The surface that this nanobody covered was a mostly helical patch on an anti-sigma factor antagonist from unclassified Acidobacteriota. It combined aliphatic side chains (valine, isoleucine and leucine) with serines and threonines that offered hydrogen bonds.

Target sequence: MKIDVRVRGGVQILDVEGKITIGRGDVALREAVQQQLAGGATRLLINLKDVSTIDSSGVGELVSAYTTVTNRGGKLKLVNLPPKVNDILQITQLITVFETFNDEEEAIGSF

Starting nanobody: QVQLVETGGGLVQAGGSLRLSCAASGRTSSRYIMAWFRQAPGTEREFVALIWWTGLPQYADSVKGRFVISRDNDKNMAYLQMNSLKSEDTAIYYCGALGLFSFLNPQKPEYYDYWGQGTQVTVSS

Structure prediction before any mutation:
């Protein structure tokens, strides 16, 4: 799994590619989010366009990231959910927790 | 292979508070959602609150703002702090645990693998 960070309009955008699954994928996501928070970021956008799959550990890391950012007074949002990821968030009732977008410009503007 | 035991139920005046506890024992995974459901006579089990192993809570609309769910993973405990209790909160409260082998709606009682015996909460006016 690969994560690239971009900054646009004061928003840290994490471009995630591959599998958010137990082992390397979930750890990589956790570490990337922690690095942004340690650097003082308060506005995080996770771009899921190129995510191929997610397991319960990956969902758990998304939930953990959301909780941590929110507790620090920041905002974490999601953009470009693949159908598989969107279905998982709907089934688990997490779609009501996350703010999700289909357009990066719209997501950035919502912060 | 998971056993759940609820404690803390009882009789309380409207506007009062109670704290329910759920102890999990046996062979548990750190990836269990723990939840509270309730059932009044003649009704089906109704979702009250759940908490993910990461600490994220979810609440039914009827209790949001009044109830607080928490958990202690080191002790395998879940807690439900119930404030501003109303007569309509009267029910048997059940603790449930859901292991996510495949993704399911955790607010639906039919998907829960394990249940406690229930504890009665009675709210008098």
């Amino acid at each position: 799994m690969k994560i690239d960070v971009r900054v646009r309009g004061g928003v840290q955008i994490l471009d995630v590619e591959g599998k958010i699954t137990i082992g390397r994928g979930d750890v990589a996501l956790r570490e990337a989010v922690q690095q942004q928070l340690a650097g003082g970021a308060t506005r995080l956008l996770i771009n899921l366009k190129d995510v191929s799959t997610i397991d319960s550990s990956g969902v758990g890391e998304l939930v953990s990231a959301y909780t941590t950012v929110t507790n620090r007074g920041g905002k974490l949002k999601l953009v470009n959910l693949p159908p598989k990821v969107n279905d998982i968030l709907q089934i688990t009732q997490l779609i009501t927790v996350f703010e999700t977008f289909n357009d990066e410009e719209e997501a950035i503007g919502s912060f | 292979q998971v056993q759940l035991v609820e404690t803390g139920g009882g009789l309380v005046q409207a506007g009062g508070s109670l704290r329910l506890s759920c102890a999990a024992s046996g062979r548990t995974s750190s990836r269990y959602i723990m939840a509270w459901f309730r059932q009044a006579p003649g009704t089906e089990r109704e979702f009250v609150a759940l908490i993910w192993w990461t600490g994220l809570p979810q609440y039914a609309d009827s209790v949001k703002g009044r109830f607080v769910i928490s958990r202690d993973n080191d002790k395998n405990m879940a807690y439900l702090q119930m404030n501003s209790l109303k007569s309509e909160d009267t029910a048997i409260y059940y603790c449930g645990a859901l292991g996510l082998f495949s993704f399911l709606n955790p607010q639906k009682p039919e998907y829960y693998d394990y249940w406690g015996q229930g504890t009665q909460v009675t709210v008098s006016s």

All structures and changes in binding described here were computed, and none was measured. Residues are numbered sequentially along each chain, not by an antibody scheme. Substitutions are always in the binder, and "the parent sequence" means the best design at that point.

Design 1 made p.Trp52His in CDR2, and its predicted affinity for the target fell sharply. The tryptophan had rested against target Val59, Thr92 and Leu94, whereas the variant could not be placed reliably. A smaller, more polar ring probably covered this nonpolar patch poorly.

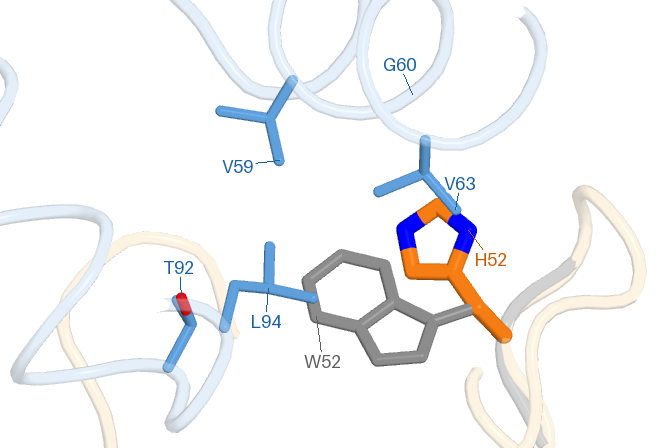
The p.Trp52His variant laid onto the parent's pose, with the old side chain gray, the new one orange and target residues, including Val59, Thr92 and Leu94, blue. In every panel, a dashed line is a polar contact in that particular model; the text counts only contacts that most of the models share.

Design 2 paired p.Trp52Phe with p.Phe103Ile in CDR3; relative to the parent sequence, modelled binding deteriorated greatly. Binder Phe103 had contacted target Asp55, Ser56, Val59, Ile88 and Thr92. Two well-engaged side chains shrank together and no dependable complex emerged, so this design alone could not apportion the blame.

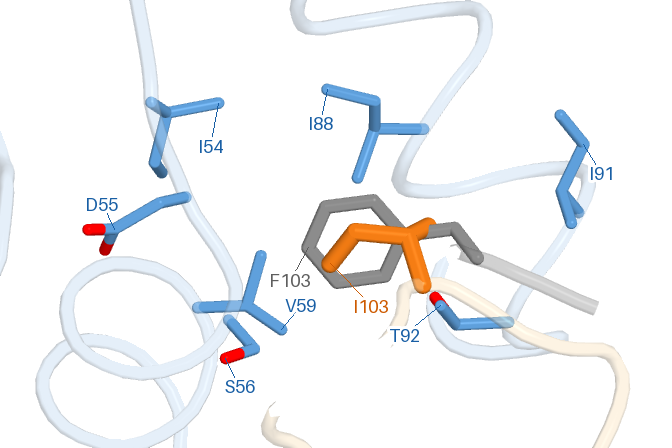
The p.Phe103Ile site with target Asp55, Ser56, Val59, Ile88 and Thr92.

In design 3, the predicted effect of p.Leu100Trp and p.Asn105Gln, both in CDR3, was roughly neutral. Binder Leu100 had only grazed target Ser56, while tryptophan lay against Ser56 and Thr92. Binder residue 105 switched from target Gln93 to Ile91. Binder Trp53 gained target Gly60, but binder Phe103 lost target Thr92, so gains and losses may have cancelled. The parent sequence was kept.

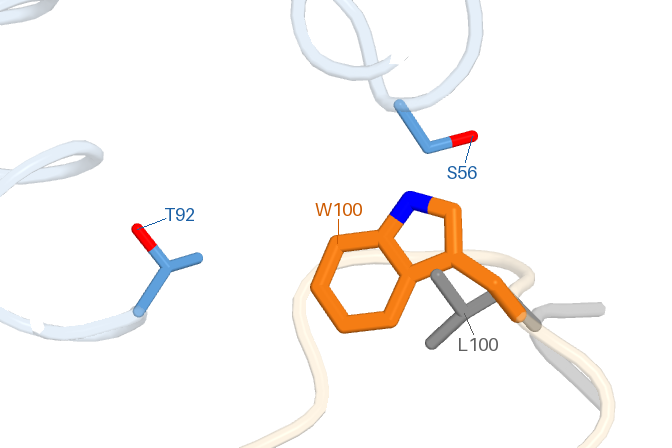
The p.Leu100Trp site with target Ser56 and Thr92, the parent laid onto the new pose.

With p.Arg31Tyr in CDR1 and p.Phe103Asn, design 4 had a computed binding strength far below that of the parent sequence. Binder Arg31 had hydrogen-bonded to target Ser57 and the backbone of Ser56. The variant had no trustworthy placement, plausibly because it gave up both a flexible hydrogen-bond donor and a hydrophobic ring.

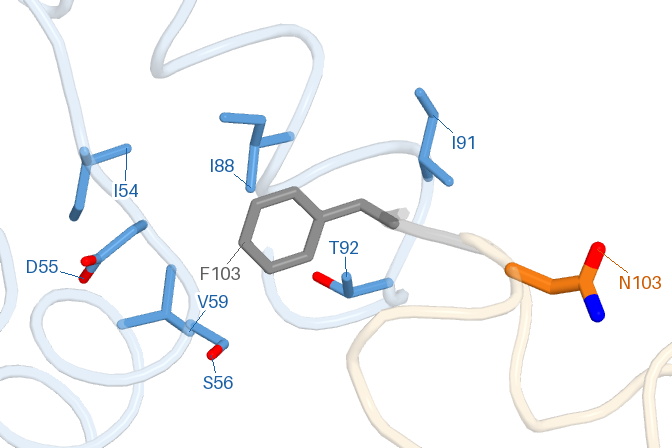
The p.Phe103Asn site laid onto the parent's pose, near target Ser56, Val59, Ile88 and Thr92.

Design 5 carried p.Trp53Phe in CDR2 and p.Asn105Gly, and its predicted affinity decreased. Phenylalanine met target Gly60 more fully than tryptophan had, and binder Phe101 reached target Ile22. Glycine, however, gave up the asparagine's contact with target Gln93 and only brushed Ile91. That loss, or a floppier loop, may have outweighed the gains.

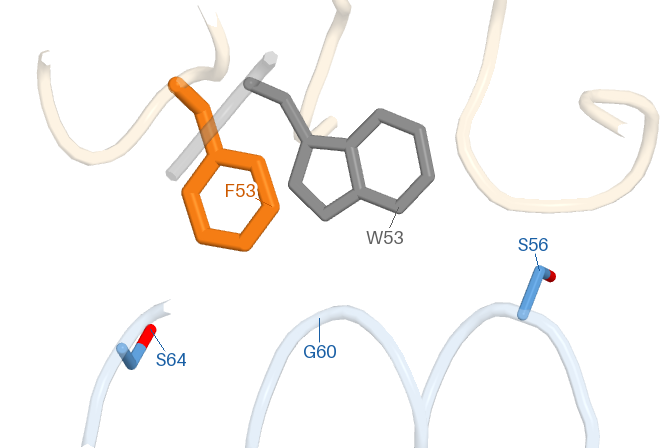
The p.Trp53Phe site with target Ser56, Gly60 and Ser64.

Design 6 made p.Arg31Phe alone; against the parent sequence, modelled binding deteriorated severely. No reliable binding mode was found. A phenyl ring cannot replace the arginine's hydrogen bonds to target Ser56 and Ser57, which suggested that those bonds helped anchor the starting nanobody.

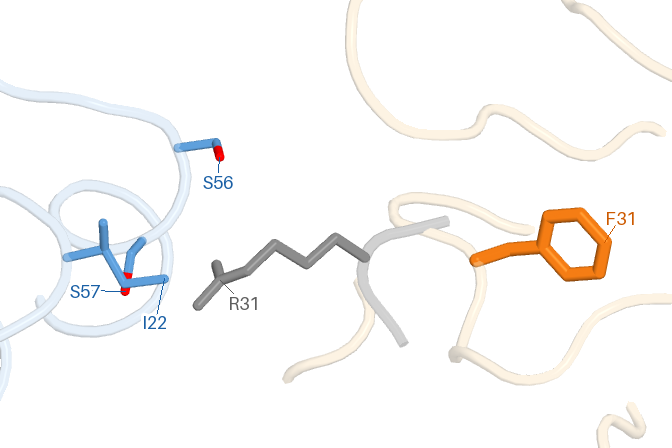
The p.Arg31Phe variant laid onto the parent's pose, beside target Ile22, Ser56 and Ser57.

For design 7, the computed effect of p.Arg31Leu with p.Leu100Ile was strongly unfavorable. The complex could not be modelled with confidence. Since binder Leu100 had hardly touched target Ser56, losing the arginine's hydrogen bonds was the likelier cause, though the substitutions were not separated.

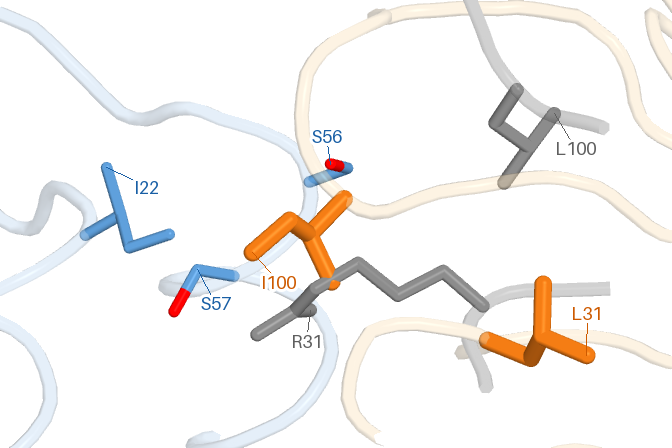
The p.Arg31Leu and p.Leu100Ile sites with target Ile22, Ser56 and Ser57.

Design 8 combined p.Trp53Ala and p.Leu56Thr in CDR2, and its predicted binding was much weaker than the parent sequence's. Binder Trp53 had only skimmed target Gly60, but binder Leu56 had sat against target Val63 and Val97. The variant's position was uncertain, perhaps because the loop had shed so much hydrophobic bulk.

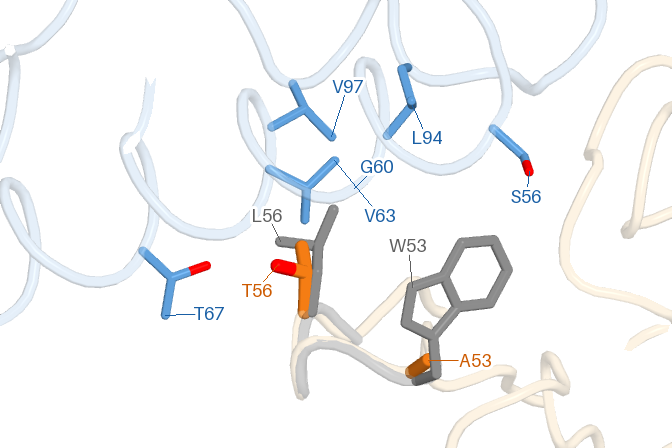
The p.Leu56Thr and p.Trp53Ala variant laid onto the parent's pose, near target Gly60, Val63 and Val97.

Design 9 made p.Phe103Ile alone, and predicted affinity increased greatly. Isoleucine kept target Asp55, Ser56 and Ile88, and exchanged Val59 and Thr92 for Ile91. The backbone of binder Phe101 also gained a hydrogen bond to target Ser56. A compact hydrophobic side chain may have let CDR3 settle more snugly. In hindsight, this pointed to p.Trp52Phe as the problem in design 2. Design 9 became the parent sequence.

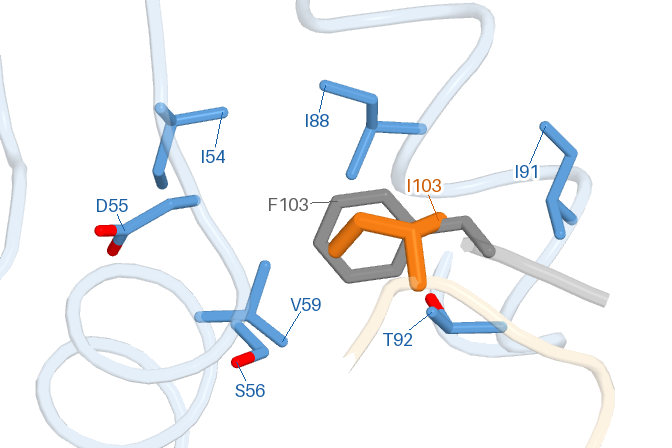
The p.Phe103Ile site with target Asp55, Ser56, Ile88 and Ile91.

Design 10 added p.Asn105Leu; relative to the new parent sequence, modelled binding deteriorated sharply. Leucine contacted target Ile91 instead of Gln93, while binder Ile103 lost target Ile88 and Ile91, and binder Phe101 lost its hydrogen bond. New contacts from binder Gln58, Leu100 and Leu104 apparently did not make up for this rearrangement.

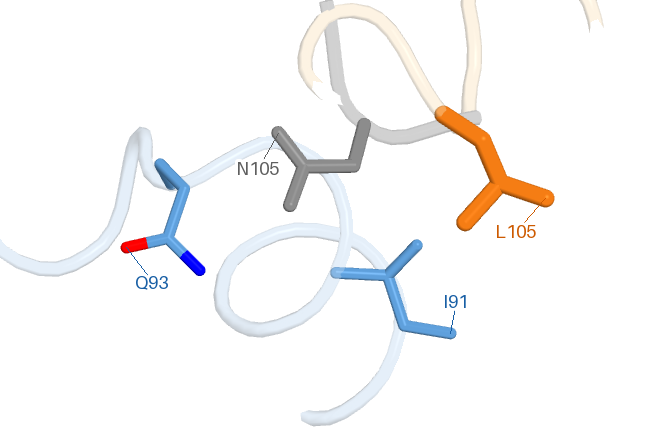
The p.Asn105Leu site with target Ile91 and Gln93.

In design 11, the predicted effect of p.Pro106Leu in CDR3 was very unfavorable. Proline had leaned on target Thr92, and the variant had no convincing placement. Proline restricts the backbone, so it may have helped hold this version of the loop in shape.

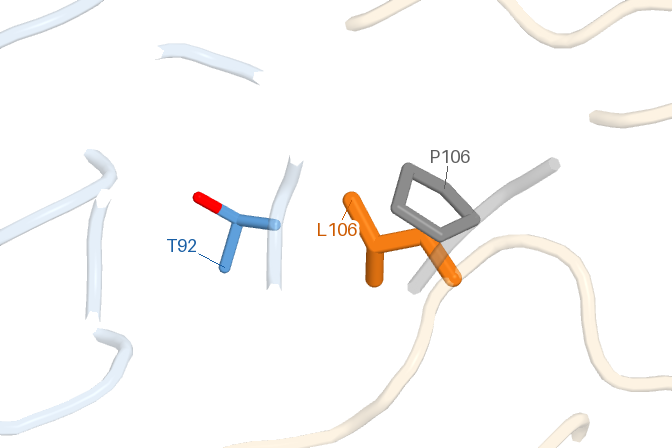
The p.Pro106Leu site with target Thr92.

Design 12 combined p.Thr54Gln in CDR2 with p.Pro106Leu, and computed binding strength was far lower than for the parent sequence. Glutamine kept the threonine's packing against target Val63, Ser64 and Thr67, and replaced its hydrogen bond to Thr67 with bonds to Ser64 and the Gly60 backbone. Leucine still touched target Thr92. However, binder Gln58 and Asn105 both lost target Gln93, and binder Ile103 lost target Ile91, suggesting that this edge of the interface had loosened.

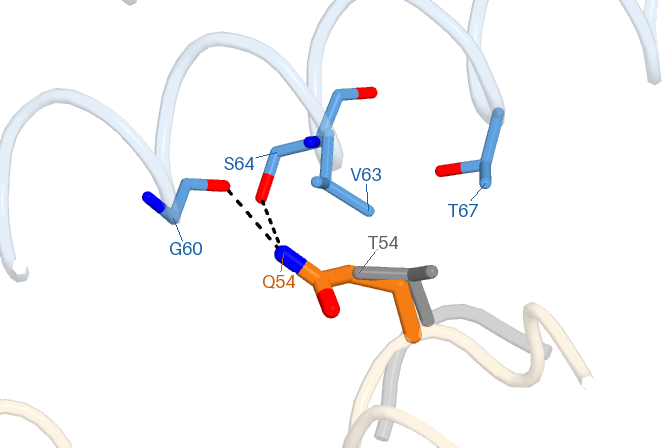
The p.Thr54Gln site with target Gly60, Val63, Ser64 and Thr67.

Design 13 made p.Pro106Ile, and predicted affinity dropped steeply. Where proline had met target Thr92, no reliable arrangement was found for isoleucine. As with leucine, hydrophobicity alone seemed unable to stand in for proline in this parent sequence.

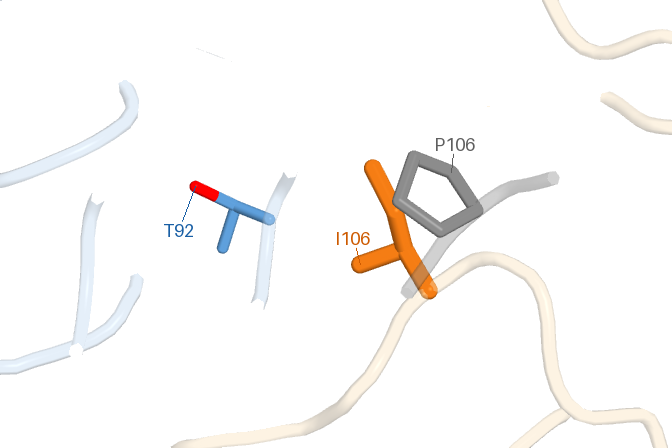
The p.Pro106Ile site with target Thr92.

Design 14 carried p.Thr54Val and p.Asn105His; compared with the parent sequence, modelled binding deteriorated. Valine preserved the packing against target Val63, Ser64 and Thr67 but lacked the hydroxyl that had bonded to Thr67. Histidine contacted target Ile91 rather than Gln93. Binder Gln58 gained a hydrogen bond to the target Thr92 backbone, while binder Phe101 lost its bond and binder Ile103 lost target Ile88 and Ile91. Either substitution could have contributed.

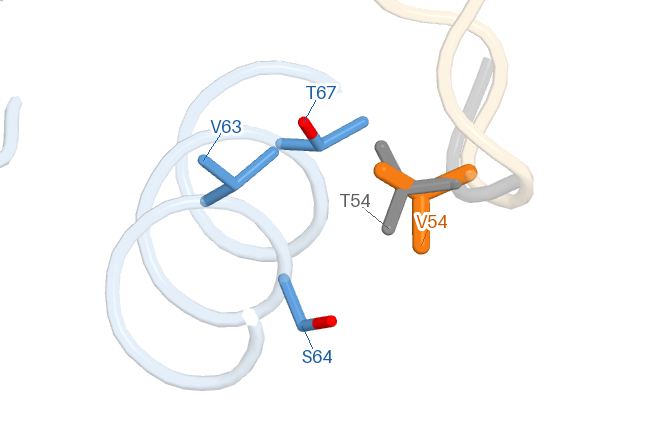
The p.Thr54Val site with target Val63, Ser64 and Thr67.

For design 15, the computed effect of p.Leu56Asp with p.Leu104His in CDR3 was strongly unfavorable. Binder Leu56 had nestled against target Val63, Tyr66 and Val97, whereas binder Leu104 had scarcely reached target Ile91 and Thr92. No dependable complex resulted. Placing a charge on a hydrophobic patch was the more plausible cause, although it was not tested alone.

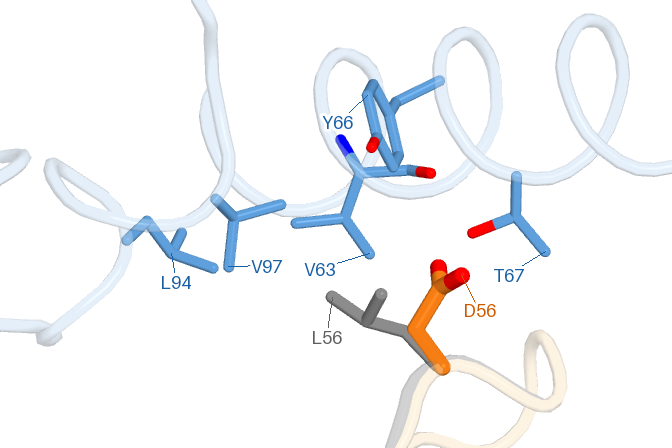
The p.Leu56Asp site laid onto the parent's pose, near target Val63, Tyr66 and Val97.

Design 16 paired p.Thr54Gln with p.Asn105His, and its predicted binding strength was higher than the parent sequence's. Glutamine again traded the hydrogen bond to target Thr67 for bonds to Ser64 and the Gly60 backbone. The other contact changes matched design 14, which differed only in having valine at binder position 54. Glutamine therefore made the difference between them, probably because its longer side chain carried an amide to polar partners on the helix. Both substitutions were carried forward.

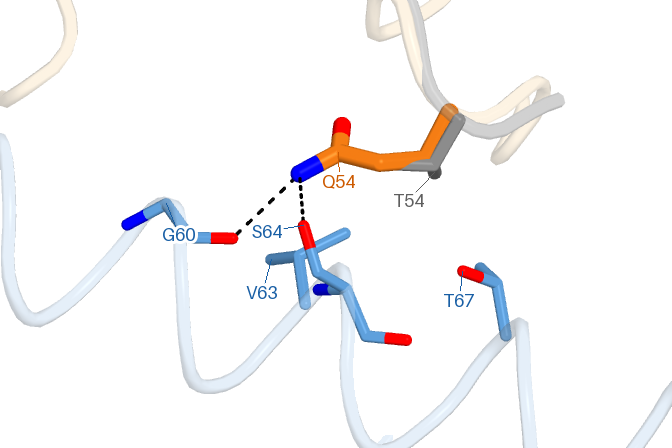
The p.Thr54Gln site beside target Gly60, Val63, Ser64 and Thr67.

Design 17 put p.Pro106Leu into this new parent sequence, and predicted affinity decreased. Leucine contacted target Thr92 as proline had, binder Ile103 regained target Ile88, and binder Trp53 lost target Gly60. These contacts did not clearly explain the decline.

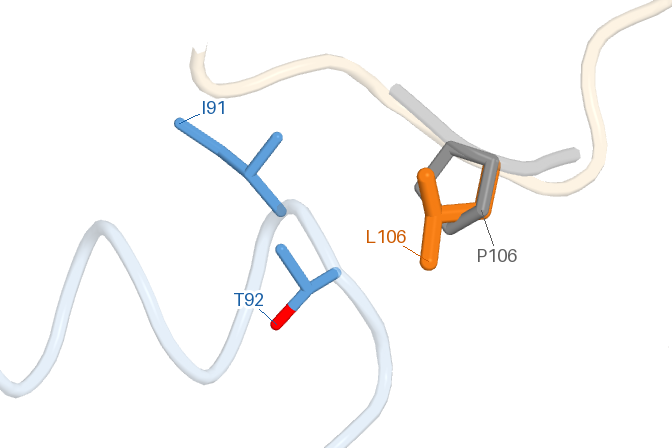
The p.Pro106Leu site with target Ile91 and Thr92.

Design 18 made p.Pro106Leu together with its CDR3 neighbor p.Gln107Leu; relative to the parent sequence, modelled binding improved. The two positions still touched target Thr92 and Gln93, respectively. Comparison with design 17 credited p.Gln107Leu, at least alongside binder Leu106. Leucine may have suited the nonpolar stem of target Gln93, but the contacts did not explain the gain: binder Trp52 lost target Val59, binder Trp53 lost target Gly60, and binder Leu100 lost a backbone hydrogen bond to target Ser56. Both substitutions were kept.

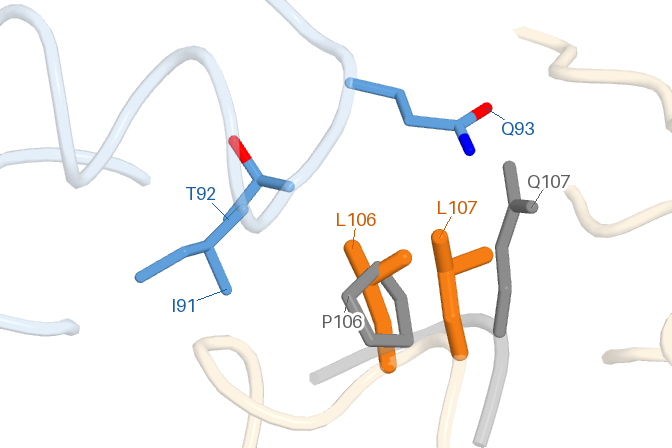
The p.Pro106Leu and p.Gln107Leu sites with target Ile91, Thr92 and Gln93.

Design 18 was the best overall, with a confidently modelled interface and far better predicted binding than the starting nanobody. It carried p.Thr54Gln, p.Phe103Ile, p.Asn105His, p.Pro106Leu and p.Gln107Leu.

Final sequence: QVQLVETGGGLVQAGGSLRLSCAASGRTSSRYIMAWFRQAPGTEREFVALIWWQGLPQYADSVKGRFVISRDNDKNMAYLQMNSLKSEDTAIYYCGALGLFSILHLLKPEYYDYWGQGTQVTVSS

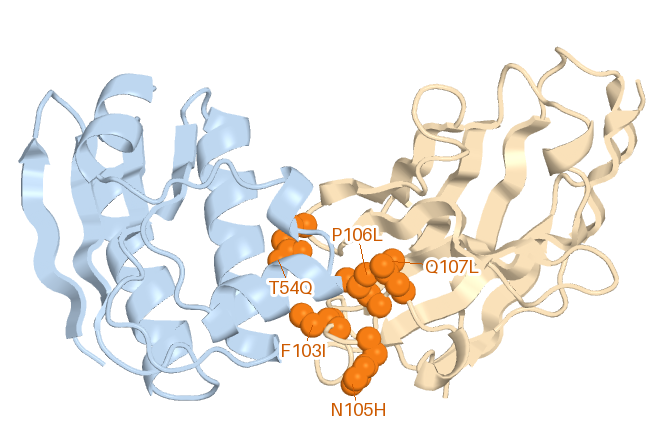
The whole final complex, with the target pale blue, the binder pale orange and the side chains that differ from the start as orange spheres.

Against this target, the predictions favored a CDR2 with hydrophobic anchors: Trp52 against target Val63 and Leu94, and Leu56 against target Val63, Tyr66 and Val97. Beside them, they favored amides able to form hydrogen bonds, with binder Gln54 reaching target Gly60 and Ser64, and binder Gln58 reaching the target Thr92 backbone. In CDR3 they favored nonpolar side chains, namely Phe101 on target Ile22, a compact Ile103 on target Ser56 and Val59, and Leu106 and Leu107 on target Thr92 and Gln93.

They disfavored smaller rings at binder position 52, leucine at 105, and designs with polar or charged residues at 56, though those always included a second substitution. Binder Arg31 was best left alone, since every design replacing it fared much worse, even though it was not among the final design's main contacts. Replacing binder Pro106 was favored only when Leu107 came with it.